# Substitutions in a nanobody against a KOW domain-containing protein

The target is a KOW domain-containing protein from Pseudomonadota.

Target sequence: MDIAVSRYCSINQVRSLVEFMQFNQAFLSHTPISGVFYQHNDFVLVVSGAHSGSKGSLVSLISLSPEPTFILELESGFDVEKKQSELAYAAS

Starting nanobody, numbered sequentially along its chain: QLQLVESGGGLVQAGGSMRLSCAASRNVLYLFMGWHRQAPGKQRELVAKILVSWTKYADSVKGRFTISRDNTKNTVYLQMNSLKVEDTAVYYCAAGPSLREWLYWGQGTQVTVSS

Folding the sequences together gives this model.
């Protein structure tokens, strides 16, 4: 359940709660967002980085820059953060 | 910026039920919200989380605890049923923009389950 997080990782981005809630609302309601190629609940394949080869469904959009980053619920039930460039649409 | 206040804790007998409340100072609908707990001498652990209607639970509480929300009151709840002595802990409400960034925390509310 819990994941020990290495403290060597940098904090990626800080953004206002209002901005986050606004673009996440758009994502969750399937409103198009410039530069975001996927929608909430799209079924995707992880093609690079950690968990490569796994499939799952997009739960949330958590950042727009430097590139769109999502929370993905893997078929295993594990929740991960993945960048848009690390994903592709999955067959079935 | 965002303030969270837990309430509803106390003493309860094993097998009993209790509902915790987390009142937020602003709308938290599209923000990750979570209940964490810390028993004496143990590390804090996430027990339940919610984003809009998406919910996930720790295995140790699955089927017994339910996280829910009332957006008209900016409040998130944890309904705890079939309580066990091992559920004894301080329970914290937390909020953040991701699953790794719990940036805002309440002060905690004590739950004590007696046998």
């Amino acid at each position: 359940m819990d994941i020990a997080v290495s403290r060597y990782c940098s904090i990626n981005q800080v953004r206002s709660l209002v901005e986050f809630m606004q673009f996440n609302q758009a994502f969750l309601s399937h409103t198009p967002i410039s530069g975001v190629f996927y929608q909430h609940n799209d079924f995707v394949l992880v093609v690079s980085g950690a968990h490569s080869g796994s499939k799952g469904s997009l739960v949330s959009l958590i950042s727009l820059s430097p590139e769109p980053t999502f929370i993905l619920e893997l078929e295993s039930g594990f929740d991960v953060e993945k960048k848009q460039s690390e994903l592709a649409y999955a067959a079935s | 910026q965002l303030q969270l206040v837990e309430s509803g804790g106390g003493l309860v007998q094993a097998g009993g039920s209790m509902r915790l409340s987390c009142a937020a100072s602003r709308n938290v609908l599209y923000l990750f919200m979570g209940w964490h707990r810390q028993a004496p001498g143990k590390q804090r652990e996430l027990v339940a989380k919610i984003l809009v209607s998406w919910t996930k639970y720790a295995d140790s509480v699955k089927g017994r605890f339910t996280i829910s929300r009332d957006n008209t009151k900016n409040t998130v709840y944890l309904q705890m049923n079939s309580l066990k002595v091992e559920d004894t802990a301080v329970y914290y409400c937390a909020a953040g923009p991701s699953l790794r960034e719990w940036l805002y925390w309440g002060q905690g509310t004590q739950v004590t389950v007696s046998s």

All structures and outcomes here are computed predictions, not measurements, and real binding may differ.

## Design 1: p.Lys56Asn

With p.Lys56Asn in CDR2, the design scores far below the starting nanobody, which remains the template, the best design so far. Binder Lys56 forms salt bridges with target Glu73 and Asp79 and a hydrogen bond to the backbone of target Gly77. The variant cannot be placed reliably on the target. Asparagine is shorter and uncharged, so it probably cannot satisfy this acidic patch.

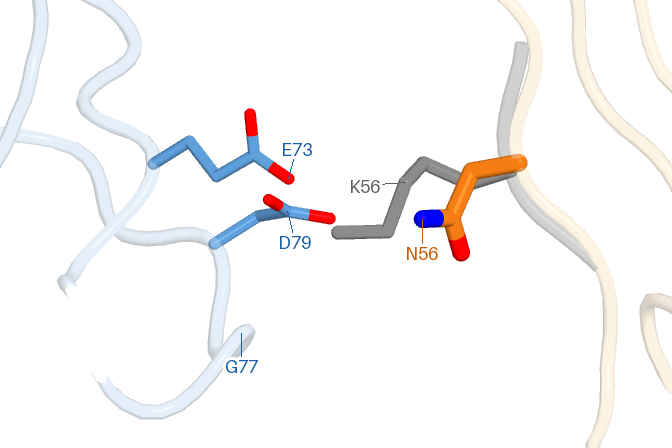
The p.Lys56Asn variant laid onto the template's pose, with the old side chain gray, the new one orange, and target Glu73, Gly77 and Asp79 blue. The close-ups each come from a single predicted structure, whose polar contacts are dashed; only those that persist from model to model count as bonds in the text.

## Design 2: p.Leu31Phe

The CDR1 substitution p.Leu31Phe scores far below the template and is dropped. Binder Leu31 rests against Leu17, Phe20 and Met21, a hydrophobic patch on a helical part of the target. With phenylalanine, the prediction finds no convincing arrangement of the complex. The side chain is still nonpolar, which suggests that the size or rigid shape of the ring is the difficulty.

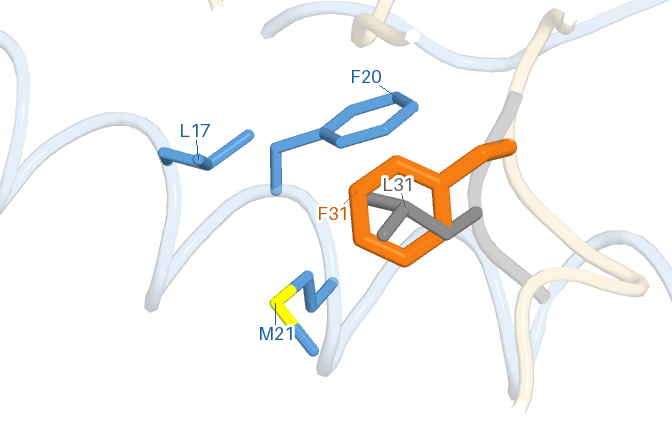
Binder p.Leu31Phe beside target Leu17, Phe20 and Met21.

## Design 3: p.Leu29Met

Also in CDR1, p.Leu29Met scores about level with the template, which stays as it is. Binder Leu29 only grazes target Met21, and methionine makes no consistent contact. Elsewhere, binder Leu99 loses its packing against target Asp79. Position 29 seems too peripheral for this exchange of hydrophobic side chains to matter.

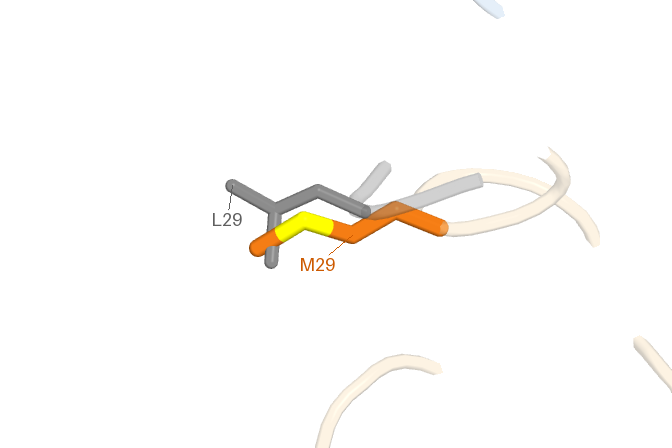
Binder p.Leu29Met, with no target residue near enough to draw.

## Design 4: p.Ser98Gly

The design carrying p.Ser98Gly in CDR3 scores above the template and replaces it. Binder Ser98 lies against target Ile62, whereas glycine only brushes target Ile62 and Ile71. The neighbouring binder Leu99, however, gains contact with target Val80. Glycine allows backbone angles that other residues disfavor, so it may let the loop settle more comfortably.

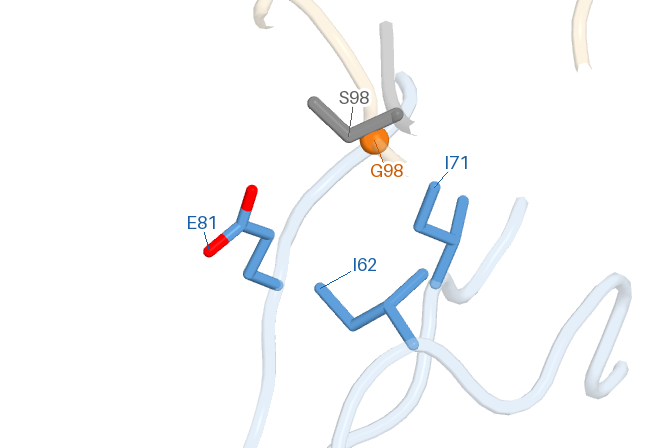
Binder p.Ser98Gly with target Ile62, Ile71 and Glu81.

## Design 5: p.Arg26Ser and p.Gly96Arg

Together, p.Arg26Ser in CDR1 and p.Gly96Arg in CDR3 score far below the template, and neither is kept. The original residues make only glancing contacts, binder Arg26 with target Val18 and binder Gly96 with target Phe20. The variant has no dependable placement. A long, charged arginine may be hard to fit where glycine sits near an aromatic ring, but either substitution could be responsible.

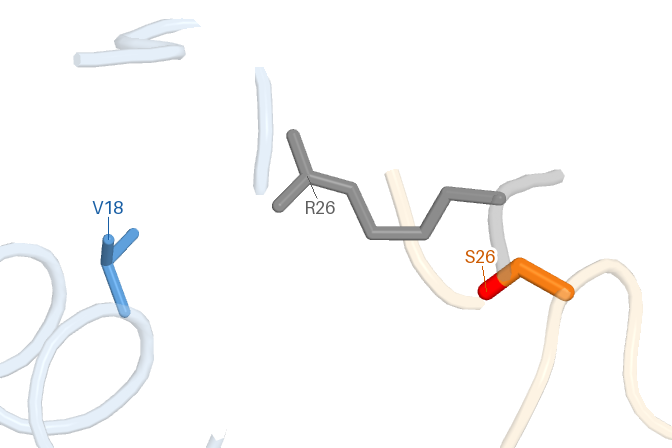
Binder p.Arg26Ser near target Val18.

## Design 6: p.Leu31Ile and p.Leu103Pro

Pairing p.Leu31Ile in CDR1 with p.Leu103Pro in CDR3 gives a design that scores above the template, and both are carried forward. Binder Ile31 meets target Leu17, Phe20 and Met21, just as leucine does. Binder position 103 has no stable contact before or after, and binder Phe32 loses its packing on target Phe20.

These contacts do not explain the gain. Isoleucine's branching might suit the helical surface, or proline might restrain the loop, and the two effects cannot be separated.

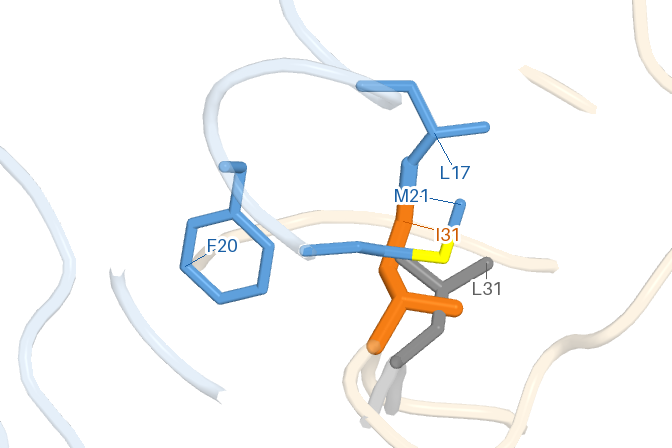
Binder p.Leu31Ile with target Leu17, Phe20 and Met21.

## Design 7: p.Leu51His and p.Pro103Phe

With p.Leu51His in CDR2 and p.Pro103Phe in CDR3, the design scores far below the template and is set aside. Binder Leu51 sits against target Ser60, while binder Pro103 has no regular partner on the target. The variant's pose is too uncertain to read contacts from. A polar ring may fit poorly at position 51, or replacing proline with a bulky residue may reshape CDR3.

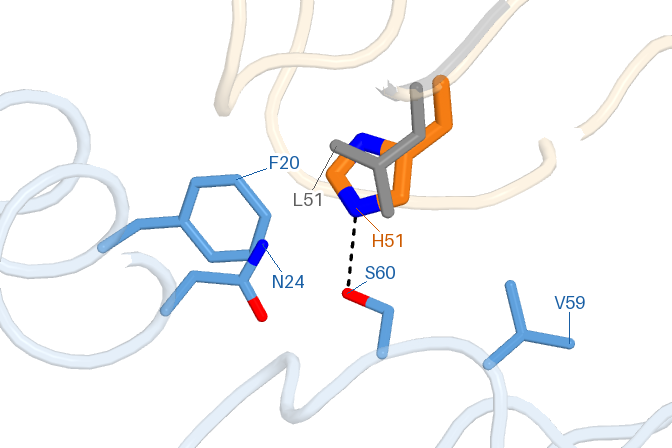
Binder p.Leu51His among target Phe20, Asn24, Val59 and Ser60.

## Design 8: p.Leu99Trp

In CDR3, p.Leu99Trp scores below the template, so leucine stays. Binder Leu99 lies across the target strand residues Ile71, Asp79, Val80 and Glu81, with a backbone hydrogen bond to Glu81. Tryptophan keeps the other partners but loses both interactions with Glu81. The nanobody also shifts, and its Leu51 parts from target Ser60. The large indole seems to be accommodated at the expense of the fit elsewhere.

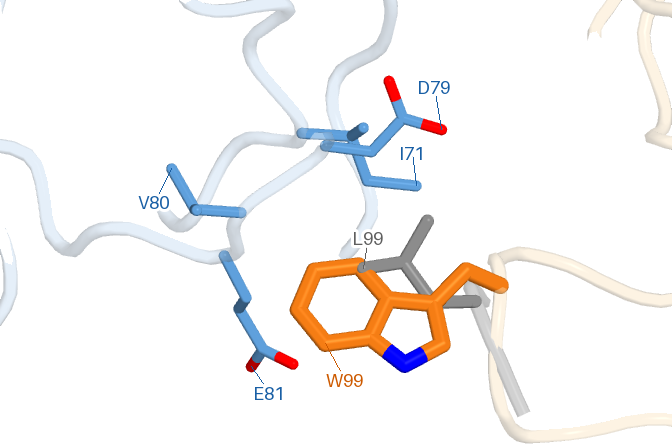
Binder p.Leu99Trp with target Ile71, Asp79, Val80 and Glu81.

## Design 9: p.Leu99Phe

At the same position, p.Leu99Phe scores below the template and is not adopted. Phenylalanine contacts target Ile71, Asp79 and Glu81, but gives up Val80 and the backbone hydrogen bond. Binder Leu51 again loses target Ser60. The similar results for tryptophan and phenylalanine suggest that aromatic bulk suits this site poorly.

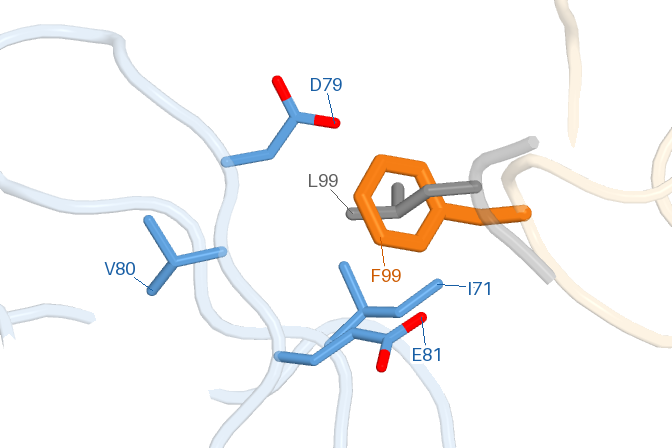
Binder p.Leu99Phe with target Ile71, Asp79, Val80 and Glu81.

## Design 10: p.Arg26Gly and p.Lys56Ala

The combination of p.Arg26Gly in CDR1 and p.Lys56Ala in CDR2 scores far below the template, which is retained. Binder Gly26 lacks arginine's faint contacts with target Val18 and Met21. Binder Ala56 merely skims target Asp79, with none of lysine's salt bridges or its hydrogen bond. The pose moves, and binder Phe32 regains target Phe20. Given design 1, losing lysine is the likelier cause, though position 26 may contribute.

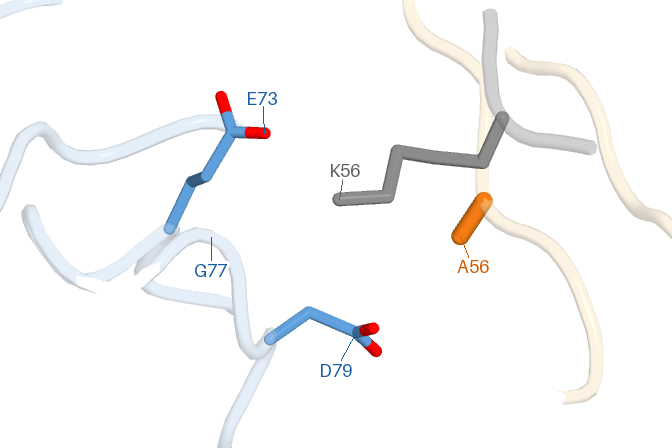
Binder p.Lys56Ala facing target Glu73, Gly77 and Asp79.

## Design 11: p.Pro97Met

The CDR3 substitution p.Pro97Met scores above the template and becomes part of it. Binder Pro97 contacts target Phe20, and methionine keeps that contact while also reaching target Leu17. Its long, flexible, nonpolar side chain probably covers more of the hydrophobic patch than the compact proline ring can.

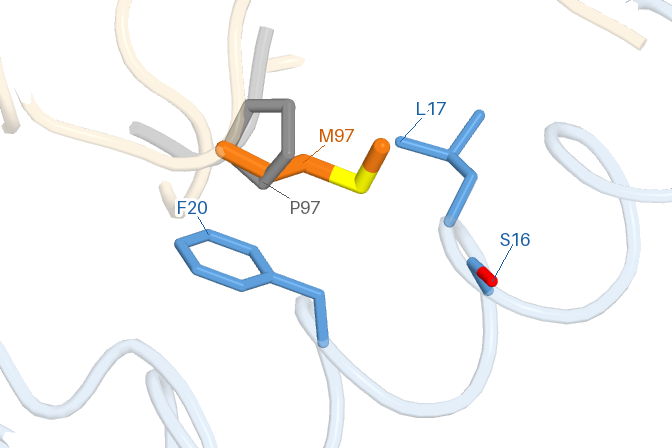
Binder p.Pro97Met beside target Ser16, Leu17 and Phe20.

## Design 12: p.Lys56Gln

With p.Lys56Gln in CDR2, the design scores far below the template, and lysine is kept. Glutamine rests against target Asp79, but the salt bridges to target Glu73 and Asp79 and the hydrogen bond to target Gly77 disappear. Binder Leu99 also loses its backbone hydrogen bond to target Glu81. Glutamine is longer than asparagine or alanine and still cannot stand in for lysine, which points to positive charge as the important property.

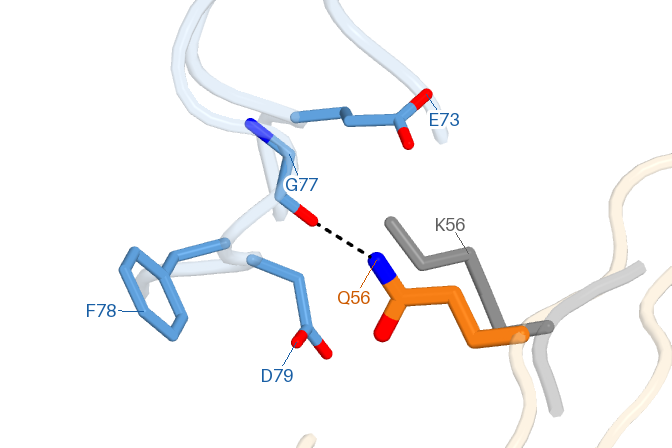
Binder p.Lys56Gln with target Glu73, Gly77, Phe78 and Asp79.

## Design 13: p.Leu99Pro and p.Pro103Thr

Two CDR3 substitutions, p.Leu99Pro and p.Pro103Thr, together score above the template, and both are carried forward. Of leucine's partners, binder Pro99 keeps only target Ile71. Binder Thr103 lacks the marginal contact that proline makes with target Gln13 in the template.

Meanwhile, binder Arg100 gains a salt bridge to target Asp79 and a hydrogen bond to its backbone. Binder Lys56 loses its bridge to that aspartate, and binder Phe32 loses target Ile71. A reshaped loop that presents Arg100 to the target may outweigh these losses, although neither substitution can be credited alone.

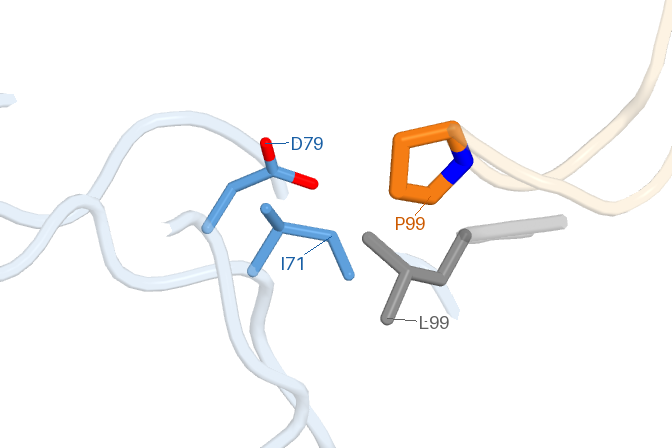
Binder p.Leu99Pro near target Ile71 and Asp79, with the old binder laid onto the new pose.

## Design 14: p.Trp54Met and p.Tyr104His

The design combining p.Trp54Met in CDR2 with p.Tyr104His in CDR3 scores far below the template and is discarded. Binder Trp54 lies against target Val59 and Asp79 and hydrogen-bonds to target Glu73, while binder Tyr104 covers target Leu17. No trustworthy pose emerges for the variant. Methionine lacks the indole's broad face and hydrogen bond donor, and histidine offers less nonpolar surface than tyrosine, so either could account for the drop.

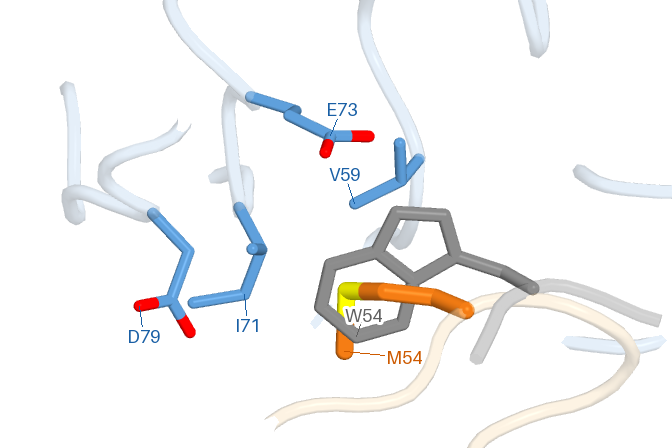
Binder p.Trp54Met with target Val59, Ile71, Glu73 and Asp79.

## Design 15: p.Phe32Leu

In CDR1, p.Phe32Leu scores below the template, which keeps phenylalanine. In the current template, binder Phe32 spans target Phe20, Ser60 and Ile62, whereas leucine contacts target Ile71 instead. Binder Ile31 recovers a contact with target Phe20 that this template lacks, but binder Leu51 loses target Leu28. The aromatic ring appears better able to link the helical and strand surfaces.

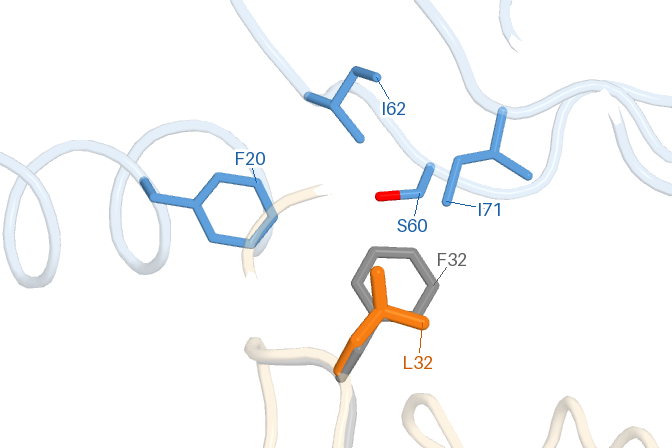
Binder p.Phe32Leu among target Phe20, Ser60, Ile62 and Ile71.

## Design 16: p.Glu101Asp

The CDR3 substitution p.Glu101Asp scores about the same as the template and is not taken up. Binder Glu101 forms a salt bridge with target Arg15 but also lies near the like charge of target Glu81. The shorter aspartate loses the bridge and remains near Glu81. That bridge therefore seems to add little to predicted binding.

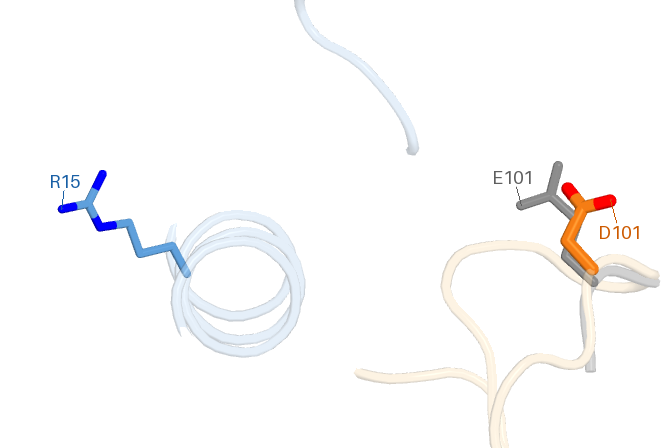
Binder p.Glu101Asp near target Arg15.

## Design 17: p.Met97Asp

With p.Met97Asp in CDR3, the design scores below the template, so methionine stays. In this template, binder Met97 contacts target Phe20 and makes a backbone hydrogen bond to target Arg15. Aspartate keeps the Phe20 contact but loses the hydrogen bond, while binder Ile31 picks up target Phe20. A carboxylate is costly to strip of water, which probably makes it a poor neighbour for this hydrophobic patch.

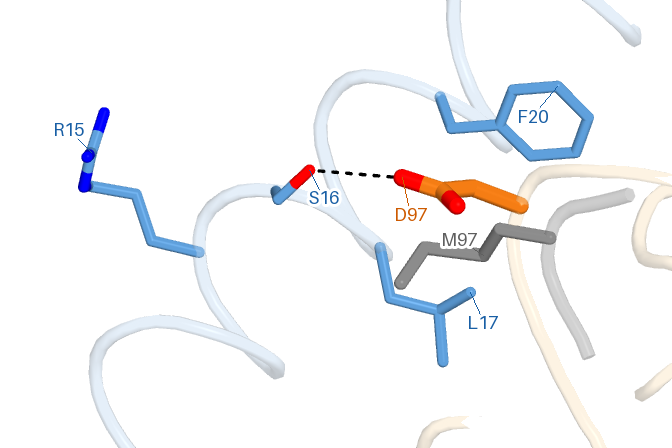
Binder p.Met97Asp with target Arg15, Ser16, Leu17 and Phe20.

## The final design

Design 13 is the best overall. It scores far above the starting nanobody, and its interface is predicted with confidence. Relative to the start, it carries p.Leu31Ile, p.Pro97Met, p.Ser98Gly, p.Leu99Pro and p.Leu103Thr.

Final sequence: QLQLVESGGGLVQAGGSMRLSCAASRNVLYIFMGWHRQAPGKQRELVAKILVSWTKYADSVKGRFTISRDNTKNTVYLQMNSLKVEDTAVYYCAAGMGPREWTYWGQGTQVTVSS

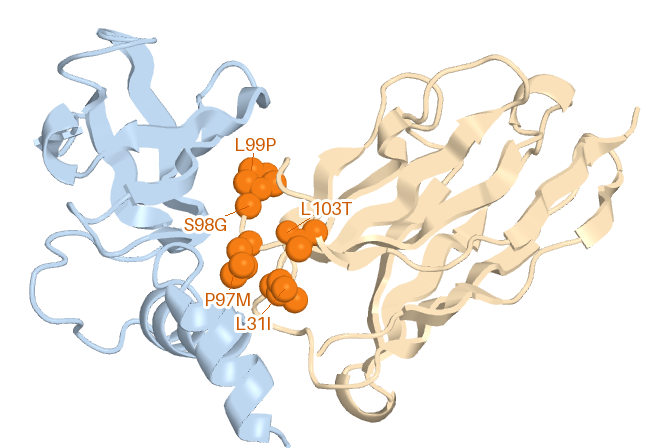
The final complex, with the target pale blue, the binder pale orange and the side chains that differ from the start as orange spheres.

## What this target wants from a binder

At the target's acidic patch, the predictions favor positive charge. Binder Lys56 pairs with target Glu73, while binder Lys49 and Arg100 pair with target Asp79. The evidence is strongest for Lys56, since every design with a neutral residue there scores far below its template. Binder Trp54 adds packing and a hydrogen bond nearby, though it is never changed alone.

Against the target's helical surface around Leu17, Phe20 and Met21, they favor hydrophobic side chains of suitable shape: isoleucine or leucine at binder position 31, phenylalanine at 32 and methionine at 97. Binder Tyr30, Leu51 and Tyr104 extend this packing, but their individual contributions are untested.

In the middle of CDR3, the predictions favor compact residues, with glycine at 98 and, when accompanied by Thr103, proline at 99. Loop shape may matter more here than direct contact. The binder changes they disfavor are neutralizing position 56, adding aromatic bulk at 31 or 99, trading the ring at 32 for leucine, and placing a negative charge at 97.